User: What is the target, and where does the binder sit on it?

Expert: The target is bS20, a protein of the small ribosomal subunit from Bacillota. The binder, a nanobody, is modelled against two helices that mix leucines with polar and charged residues.

User: Here are the sequences.

Target: MAKSKTPAKRARRAEANRLRNKAYKSKLKTAIKNYENAIIAEDLDTASNKLLQVTSLLDRSITKGILHKNNVARKKSALSKKLNSISQ

Starting nanobody: EVQLLESGGGEVQPGGSLRLSCAASGFTVGDNDMHWYRQAPGKQREWVSTIMSNGGILYASSVKGRFTISRDNAKNTLYLQMSSLRAEDTAVYYCAKRNPYDDSPEPAYYWGQGTLVTVKP

The two are predicted to dock like this:
């Protein structure tokens, strides 16, 4: 009983992509957590540096096909509002 | 082809003002996070300010309250209005945009050639 190689090849490719996307989303989640910790500490310079790192990961996620541009835009807006709320 | 061309630098007395411009081509300024960096002689480049595509604005603590980043999407141009300038603001100022296709561990940017700001002692 032979399976078609085309469907099995597509299944392996889809699983590899899922694993890479999962790892990237975990990296993004960690970067956001680090940013939010800097916000809690009210360390404006650290929070700004962390926000630049998070926005870099968010923008790259669009070109990698992991997140849609509208999702990224909403997330960037929410994150920047947190920083603005503690800056003066 | 992405190109960034800074202008508006010059010599100024302490407490003075300058406006820097960055004419962009090959992309839309309003669709991108845009950055200003500076590099003083013998120092590493340091981040100054960012305007995000959604309009969010960030400043380094050393320039907050004295510098204003803005953009004119119709002219595809980024600006940095500098006021209350100090000797430590002396640097070459660079406009920057991320290269979203670079897979390196550190973010890669497209840079302009820079414009020199000298604040006399």
């Amino acid at each position: 009983m032979a399976k078609s190689k085309t469907p099995a090849k597509r299944a392996r490719r889809a699983e590899a992509n899922r694993l890479r996307n999962k790892a990237y989303k975990s990296k993004l989640k960690t970067a956001i957590k680090n940013y939010e910790n800097a916000i809690i500490a009210e360390d404006l310079d650290t929070a700004s540096n962390k926000l630049l790192q998070v926005t870099s990961l968010l923008d790259r996620s669009i070109t990698k096909g992991i997140l849609h541009k509208n999702n990224v835009a909403r997330k960037k807006s929410a994150l920047s509002k947190k920083l603005n709320s503690i800056s003066q | 082809e992405v190109q960034l061309l800074e202008s508006g630098g010059g010599e100024v007395q302490p407490g003075g003002s300058l406006r820097l411009s960055c004419a962009a081509s090959g992309f839309t300024v309003g669709d991108n996070d845009m950055h200003w960096y500076r590099q003083a002689p013998g120092k590493q480049r340091e981040w100054v300010s960012t305007i995000m595509s959604n309009g969010g604005i960030l400043y380094a603590s050393s320039v907050k309250g004295r510098f204003t980043i803005s953009r004119d999407n119709a002219k595809n141009t980024l600006y940095l209005q500098m006021s209350s300038l100090r000797a430590e603001d002396t640097a070459v100022y660079y406009c920057a945009k991320r290269n979203p296709y670079d897979d390196s561990p550190e973010p890669a940017y497209y840079w302009g050639q820079g414009t020199l700001v000298t604040v006399k002692p």

How should I read the comparisons?

Expert: All structures and binding outcomes here come from computation, not measurement. Each variant is compared with the parent, the best design so far. Numbering is sequential along each chain and follows no antibody scheme, and all substitutions are in the binder.

User: What does Arg98→Asn in CDR3 do?

Expert: Arg98 lies against target Ser56 and hydrogen-bonds to it. The variant is predicted to bind much more tightly and becomes the parent. Asn98 hydrogen-bonds to target Asp59, which binder Pro100 now also touches, and binder Glu106 gains a backbone hydrogen bond with target Arg60. A smaller, uncharged residue probably lets the loop settle against the helix.

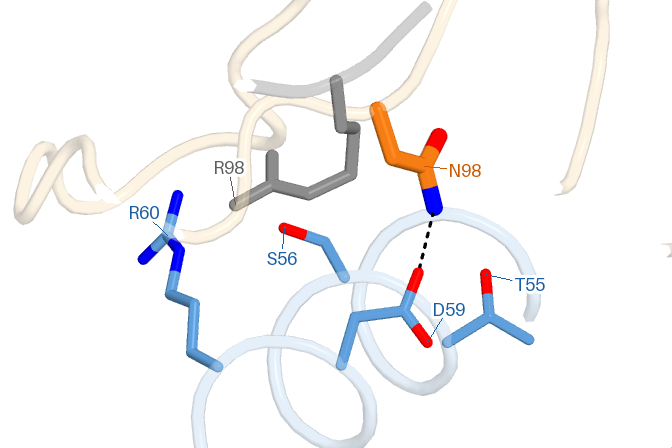
Arg98→Asn beside target Ser56, Asp59 and Arg60, with the old side chain gray, the new one orange and target residues blue. The close-ups each come from a single predicted structure, whose polar contacts are dashed; the discussion ignores those that don't recur across predictions.

User: What about Asn98→Ile together with Pro107→Ile?

Expert: Asn98 bonds to target Asp59, while Pro107, also in CDR3, rests on target Gln53 and Ser56. The pair ranks far lower. Ile98 touches target Ser56, and Ile107 touches target Leu52 and Gln53. The contacts gained with Asn98 disappear, as does that between binder Leu58 and target Leu51. The loop may shift, but neither substitution can be blamed alone.

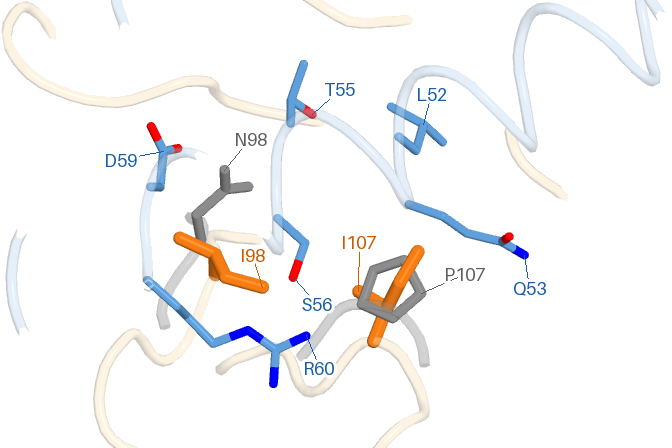
Asn98→Ile and Pro107→Ile near target Leu52, Gln53, Ser56 and Asp59.

User: And Pro107→Phe by itself?

Expert: This replaces the proline lying on target Gln53 and Ser56. The calculation strongly disfavors it. Phe107 finds no stable partner. Binder Met52 reaches target Ser80, but hydrogen bonds from binder Glu106 to target Arg60 and from binder Lys64 to target Ser87 are lost. Proline's compact, rigid ring may hold CDR3 in shape.

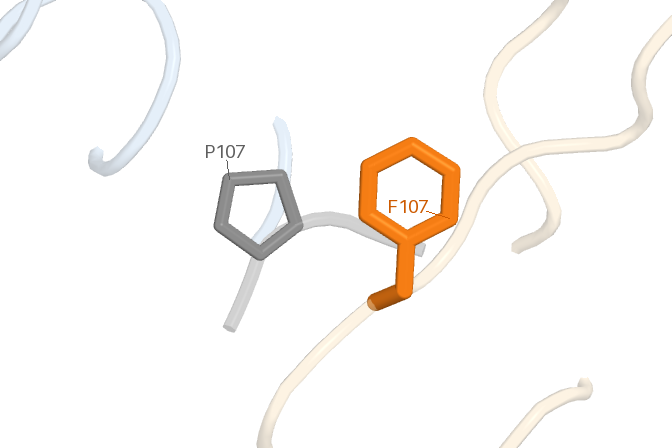
Pro107→Phe, with the parent overlaid on the new pose and no target residue near enough to draw.

User: How does Glu106→Ile fare?

Expert: This CDR3 residue has a backbone hydrogen bond with target Arg60. The substitution is predicted to be harmless but no improvement, so the parent stays. Ile106 lies against target Gln53, Ser56 and Leu57, while the Arg60 bond and binder Pro107's contact with Gln53 go. Gains and losses seem to cancel.

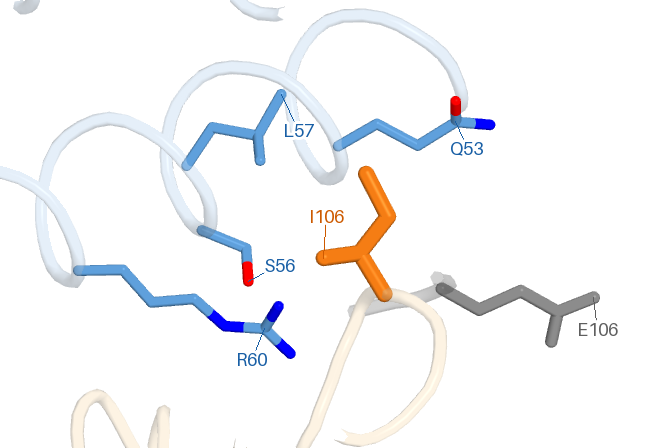
Glu106→Ile beside target Gln53, Ser56, Leu57 and Arg60.

User: What happens with Asn98→Asp?

Expert: The parent's Asn98 hydrogen-bonds to target Asp59. This substitution is predicted to impair binding severely, and the nanobody has no reliable placement. Aspartate is similar in size but lacks the amide's hydrogen-bond donor, and its negative charge probably repels Asp59.

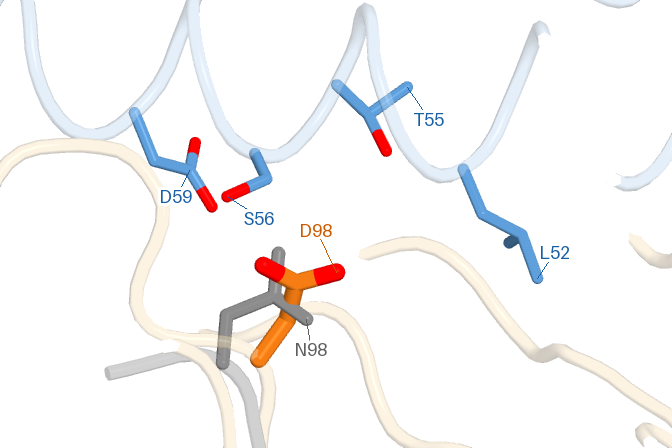
Asn98→Asp overlaid on the parent's pose, near target Thr55, Ser56 and Asp59.

User: And Pro100→Met?

Expert: Pro100 in CDR3 sits against target Asp59 and Thr63, with a backbone hydrogen bond to the latter. The variant ranks far lower. Its binding geometry is too uncertain to describe, but a long, flexible methionine may fail to preserve the turn that proline supports.

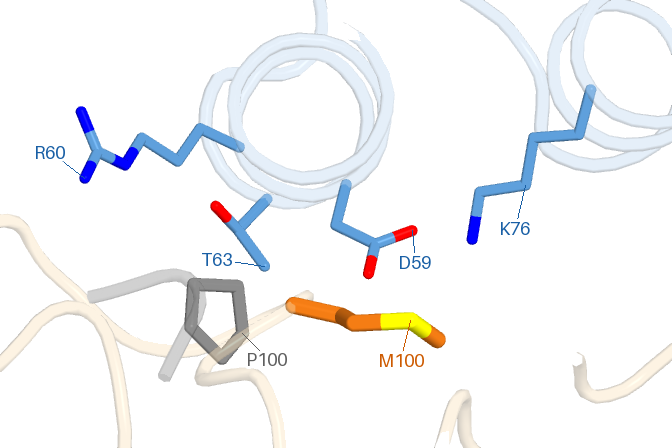
Pro100→Met overlaid on the parent's pose, near target Asp59, Arg60, Thr63 and Lys76.

User: What does Pro107→Leu give?

Expert: The proline on target Gln53 and Ser56 gives way to an aliphatic chain. This variant is predicted to bind much more weakly. Leu107 makes no lasting contact, binder Ser104 and Glu106 lose their backbone bonds with target Arg60, and binder Lys64 loses target Ser87. Since leucine fares like phenylalanine, the cause is more likely proline's absence than aromatic bulk.

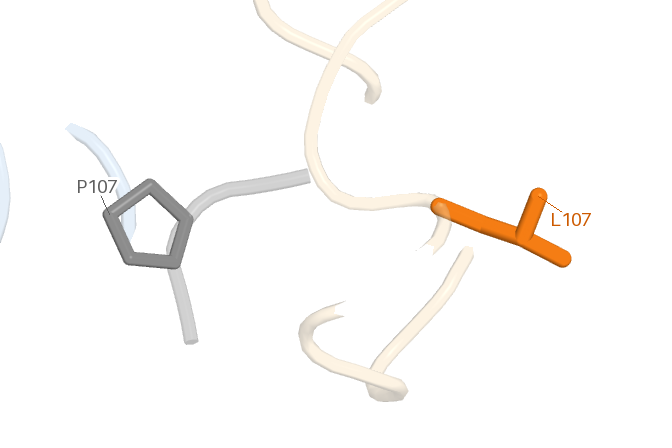
Pro107→Leu, with the parent overlaid on the new pose and no target residue within drawing range.

User: How about Tyr109→Glu?

Expert: Tyr109 in CDR3 only grazes target Leu52. The substitution is predicted to be very harmful, and no dependable pose emerges. So slight a contact does not explain this; the ring may support the nanobody's own loop.

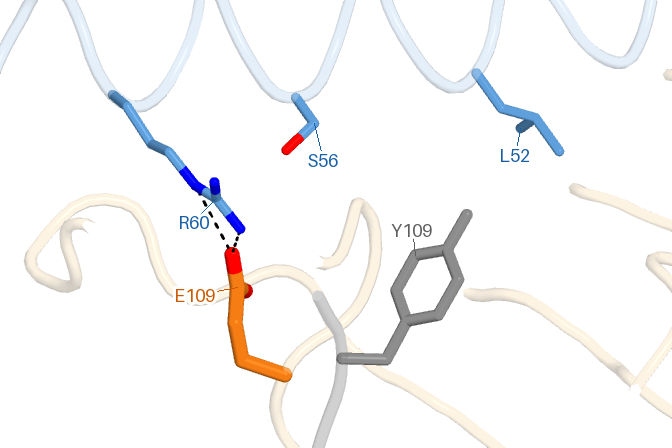
Tyr109→Glu with target Leu52, Ser56 and Arg60.

User: What about Gly56→Phe in CDR2?

Expert: Gly56 has no consistent contact with the target. The calculation favors the variant, which becomes the parent. Phe56 lies across target Ser80, Leu83 and Asn84. Covering this partly hydrophobic surface apparently outweighs the loss of binder Lys64's hydrogen bonds to target Ser87.

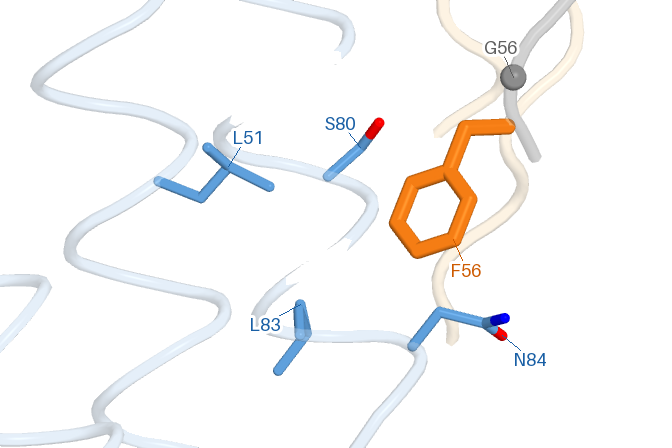
Gly56→Phe beside target Leu51, Ser80, Leu83 and Asn84.

User: And Pro107→Trp on this parent?

Expert: Here Pro107 touches target Gln53. The variant ranks lower. Trp107 does not settle on the target, and although binder Asn99 gains a backbone bond with target Arg60, binder Ser104 and Glu106 lose theirs. This again suggests that the loop rearranges without proline.

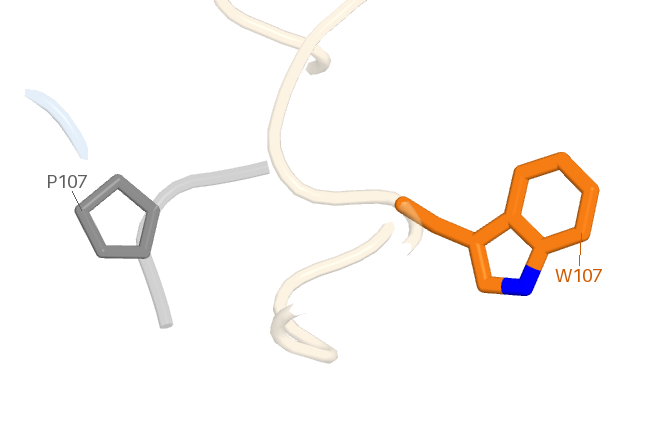
Pro107→Trp, with the parent overlaid on the new pose and no target residue close enough to show.

User: What does Asn54→Trp do?

Expert: Asn54 in CDR2 brushes target Lys76, Ser77 and Ser80. Tryptophan is predicted to impair binding. It presses against Lys76 and Ser77, while binder Met52 moves from target Lys76 to Leu51. The large ring may disturb its neighbor's fit.

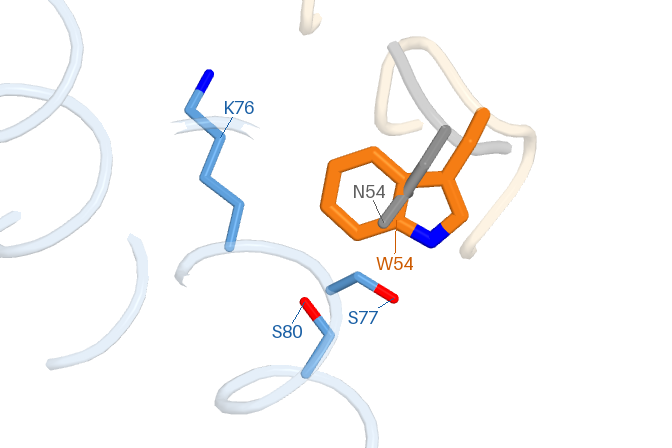
Asn54→Trp beside target Lys76, Ser77 and Ser80.

User: And Gly30→Ser?

Expert: Gly30 in CDR1 has no regular partner on the target. The variant ranks level with the parent, which is kept. Ser30 has no partner either, which probably explains the indifference.

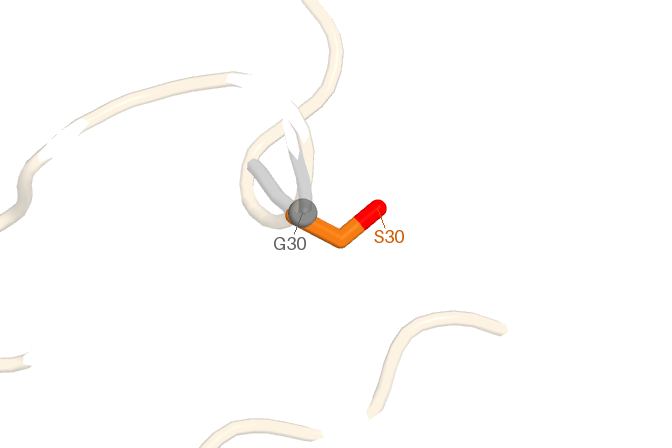
Gly30→Ser, with no target residue near enough to draw.

User: How does Phe56→Met compare?

Expert: Phe56 covers target Ser80, Leu83 and Asn84. With methionine, the nanobody is predicted to bind more weakly. Met56 touches target Ser80 and Lys81 but misses Leu83 and Asn84. A broad, flat ring seems to suit this surface better than a flexible chain.

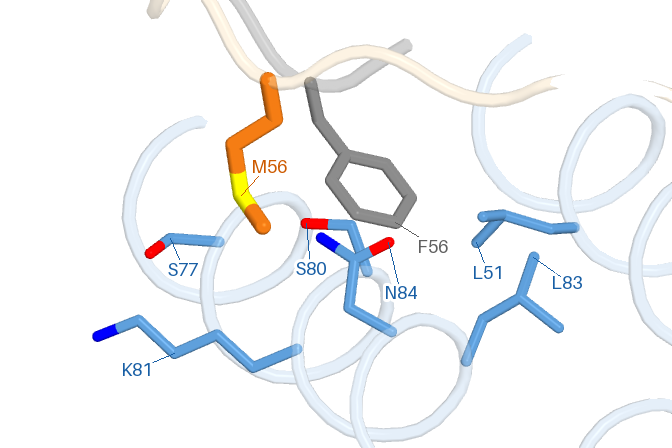
Phe56→Met near target Ser80, Lys81, Leu83 and Asn84.

User: What about Leu58→Phe with Ser104→Ile?

Expert: Leu58 in CDR2 contacts target Leu51 and Leu83, and Ser104 in CDR3 has a backbone bond with target Arg60. The pair is predicted to be helpful, and both are carried forward. Phe58 keeps both leucines and adds target Ser80 and Asn84, while Ile104 retains the backbone bond. Binder Phe56 trades target Leu83 for Lys81, binder Lys64 bonds to target Ser87's backbone, and binder Met52 leaves target Lys76. The wider coverage by Phe58 is a plausible cause, but the two effects are not separated.

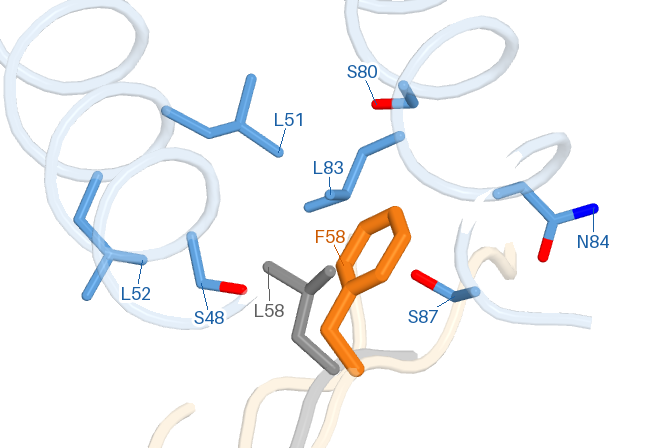
Leu58→Phe among target Leu51, Ser80, Leu83 and Asn84.

User: And Asn98→Leu with Ile104→Ser?

Expert: Asn98 bonds to target Asp59, and Ile104 has the backbone bond with target Arg60. The calculation shows no real preference, so the parent stays. Leu98 rests on target Ser56 and Arg60, and Ser104 keeps the backbone bond. Binder Pro100 loses target Asp59, and binder Pro107 moves from target Gln53 to Ser56. Packing may stand in for the Asp59 hydrogen bond, though the substitutions could also offset each other.

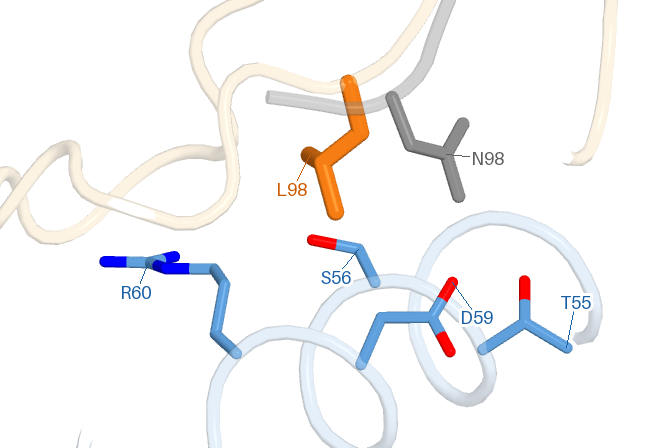
Asn98→Leu beside target Ser56, Asp59 and Arg60.

User: What happens with Asp33→Leu?

Expert: Asp33 in CDR1 forms a salt bridge with target Lys76 but also lies near the like-charged target Asp59. Leucine is heavily disfavored by the calculation, with no trustworthy pose. Losing the salt bridge probably costs more than easing the repulsion gains.

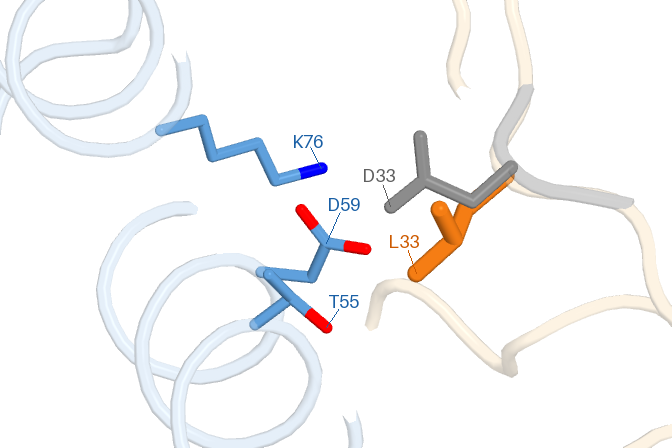
Asp33→Leu overlaid on the parent's pose, near target Thr55, Asp59 and Lys76.

User: And Thr50→Trp?

Expert: Thr50 in CDR2 touches target Leu52. Predicted binding is about unchanged, and threonine stays. Trp50 reaches target Leu51, Leu52 and Thr55, while binder Met52 and Pro107 gain target Lys76 and Ser56, respectively. The contacts do not explain why this brings no benefit.

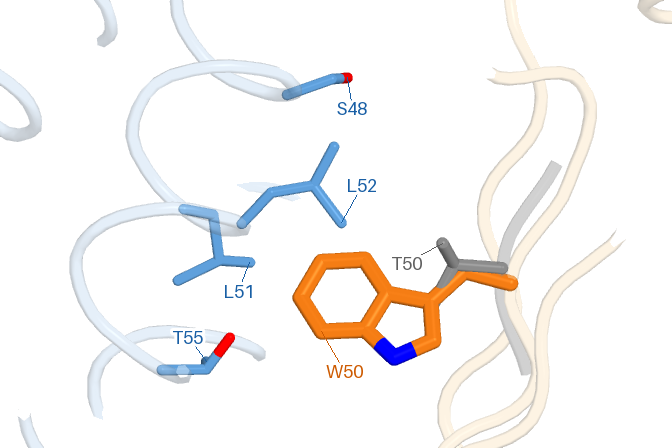
Thr50→Trp beside target Ser48, Leu51, Leu52 and Thr55.

User: Which design ranks highest overall?

Expert: The one carrying Gly56→Phe, Leu58→Phe, Arg98→Asn and Ser104→Ile. It is predicted to bind far more tightly than the start, with a confidently modelled interface.

Its sequence: EVQLLESGGGEVQPGGSLRLSCAASGFTVGDNDMHWYRQAPGKQREWVSTIMSNGFIFYASSVKGRFTISRDNAKNTLYLQMSSLRAEDTAVYYCAKNNPYDDIPEPAYYWGQGTLVTVKP

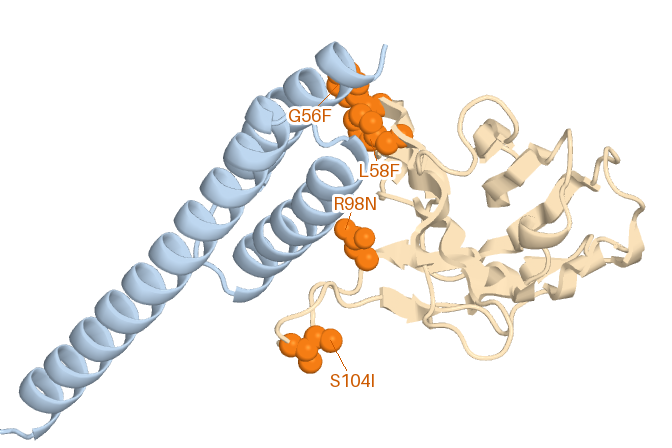
The whole final complex, with the target pale blue, the binder pale orange and side chains that differ from the start as orange spheres.

User: What does this target want from a binder?

Expert: The predictions favor aromatic rings at binder positions 56 and 58, covering the patch around target Leu51, Ser80, Leu83 and Asn84, though the evidence for Phe58 comes from a paired substitution. They favor an uncharged residue at 98, with asparagine bonding to target Asp59 and leucine apparently tolerated. They also favor keeping binder Asp33 opposite target Lys76, along with Pro100, Pro107 and Tyr109, which probably shape CDR3 for its backbone bonds with target Arg60 and Thr63.

The modelled interface also includes binder Trp47 on target Ser48 and Leu52, binder Ser61 bonded to target Asp45, and binder Asp103 paired with target Lys64, though no variant tests these.

The predictions disfavor arginine or aspartate at 98, tryptophan at 54, methionine in place of Phe56, and every tested replacement of the two prolines. Extra hydrophobic contacts at 50 or 106 bring no predicted gain, so touching more of the target is not enough by itself.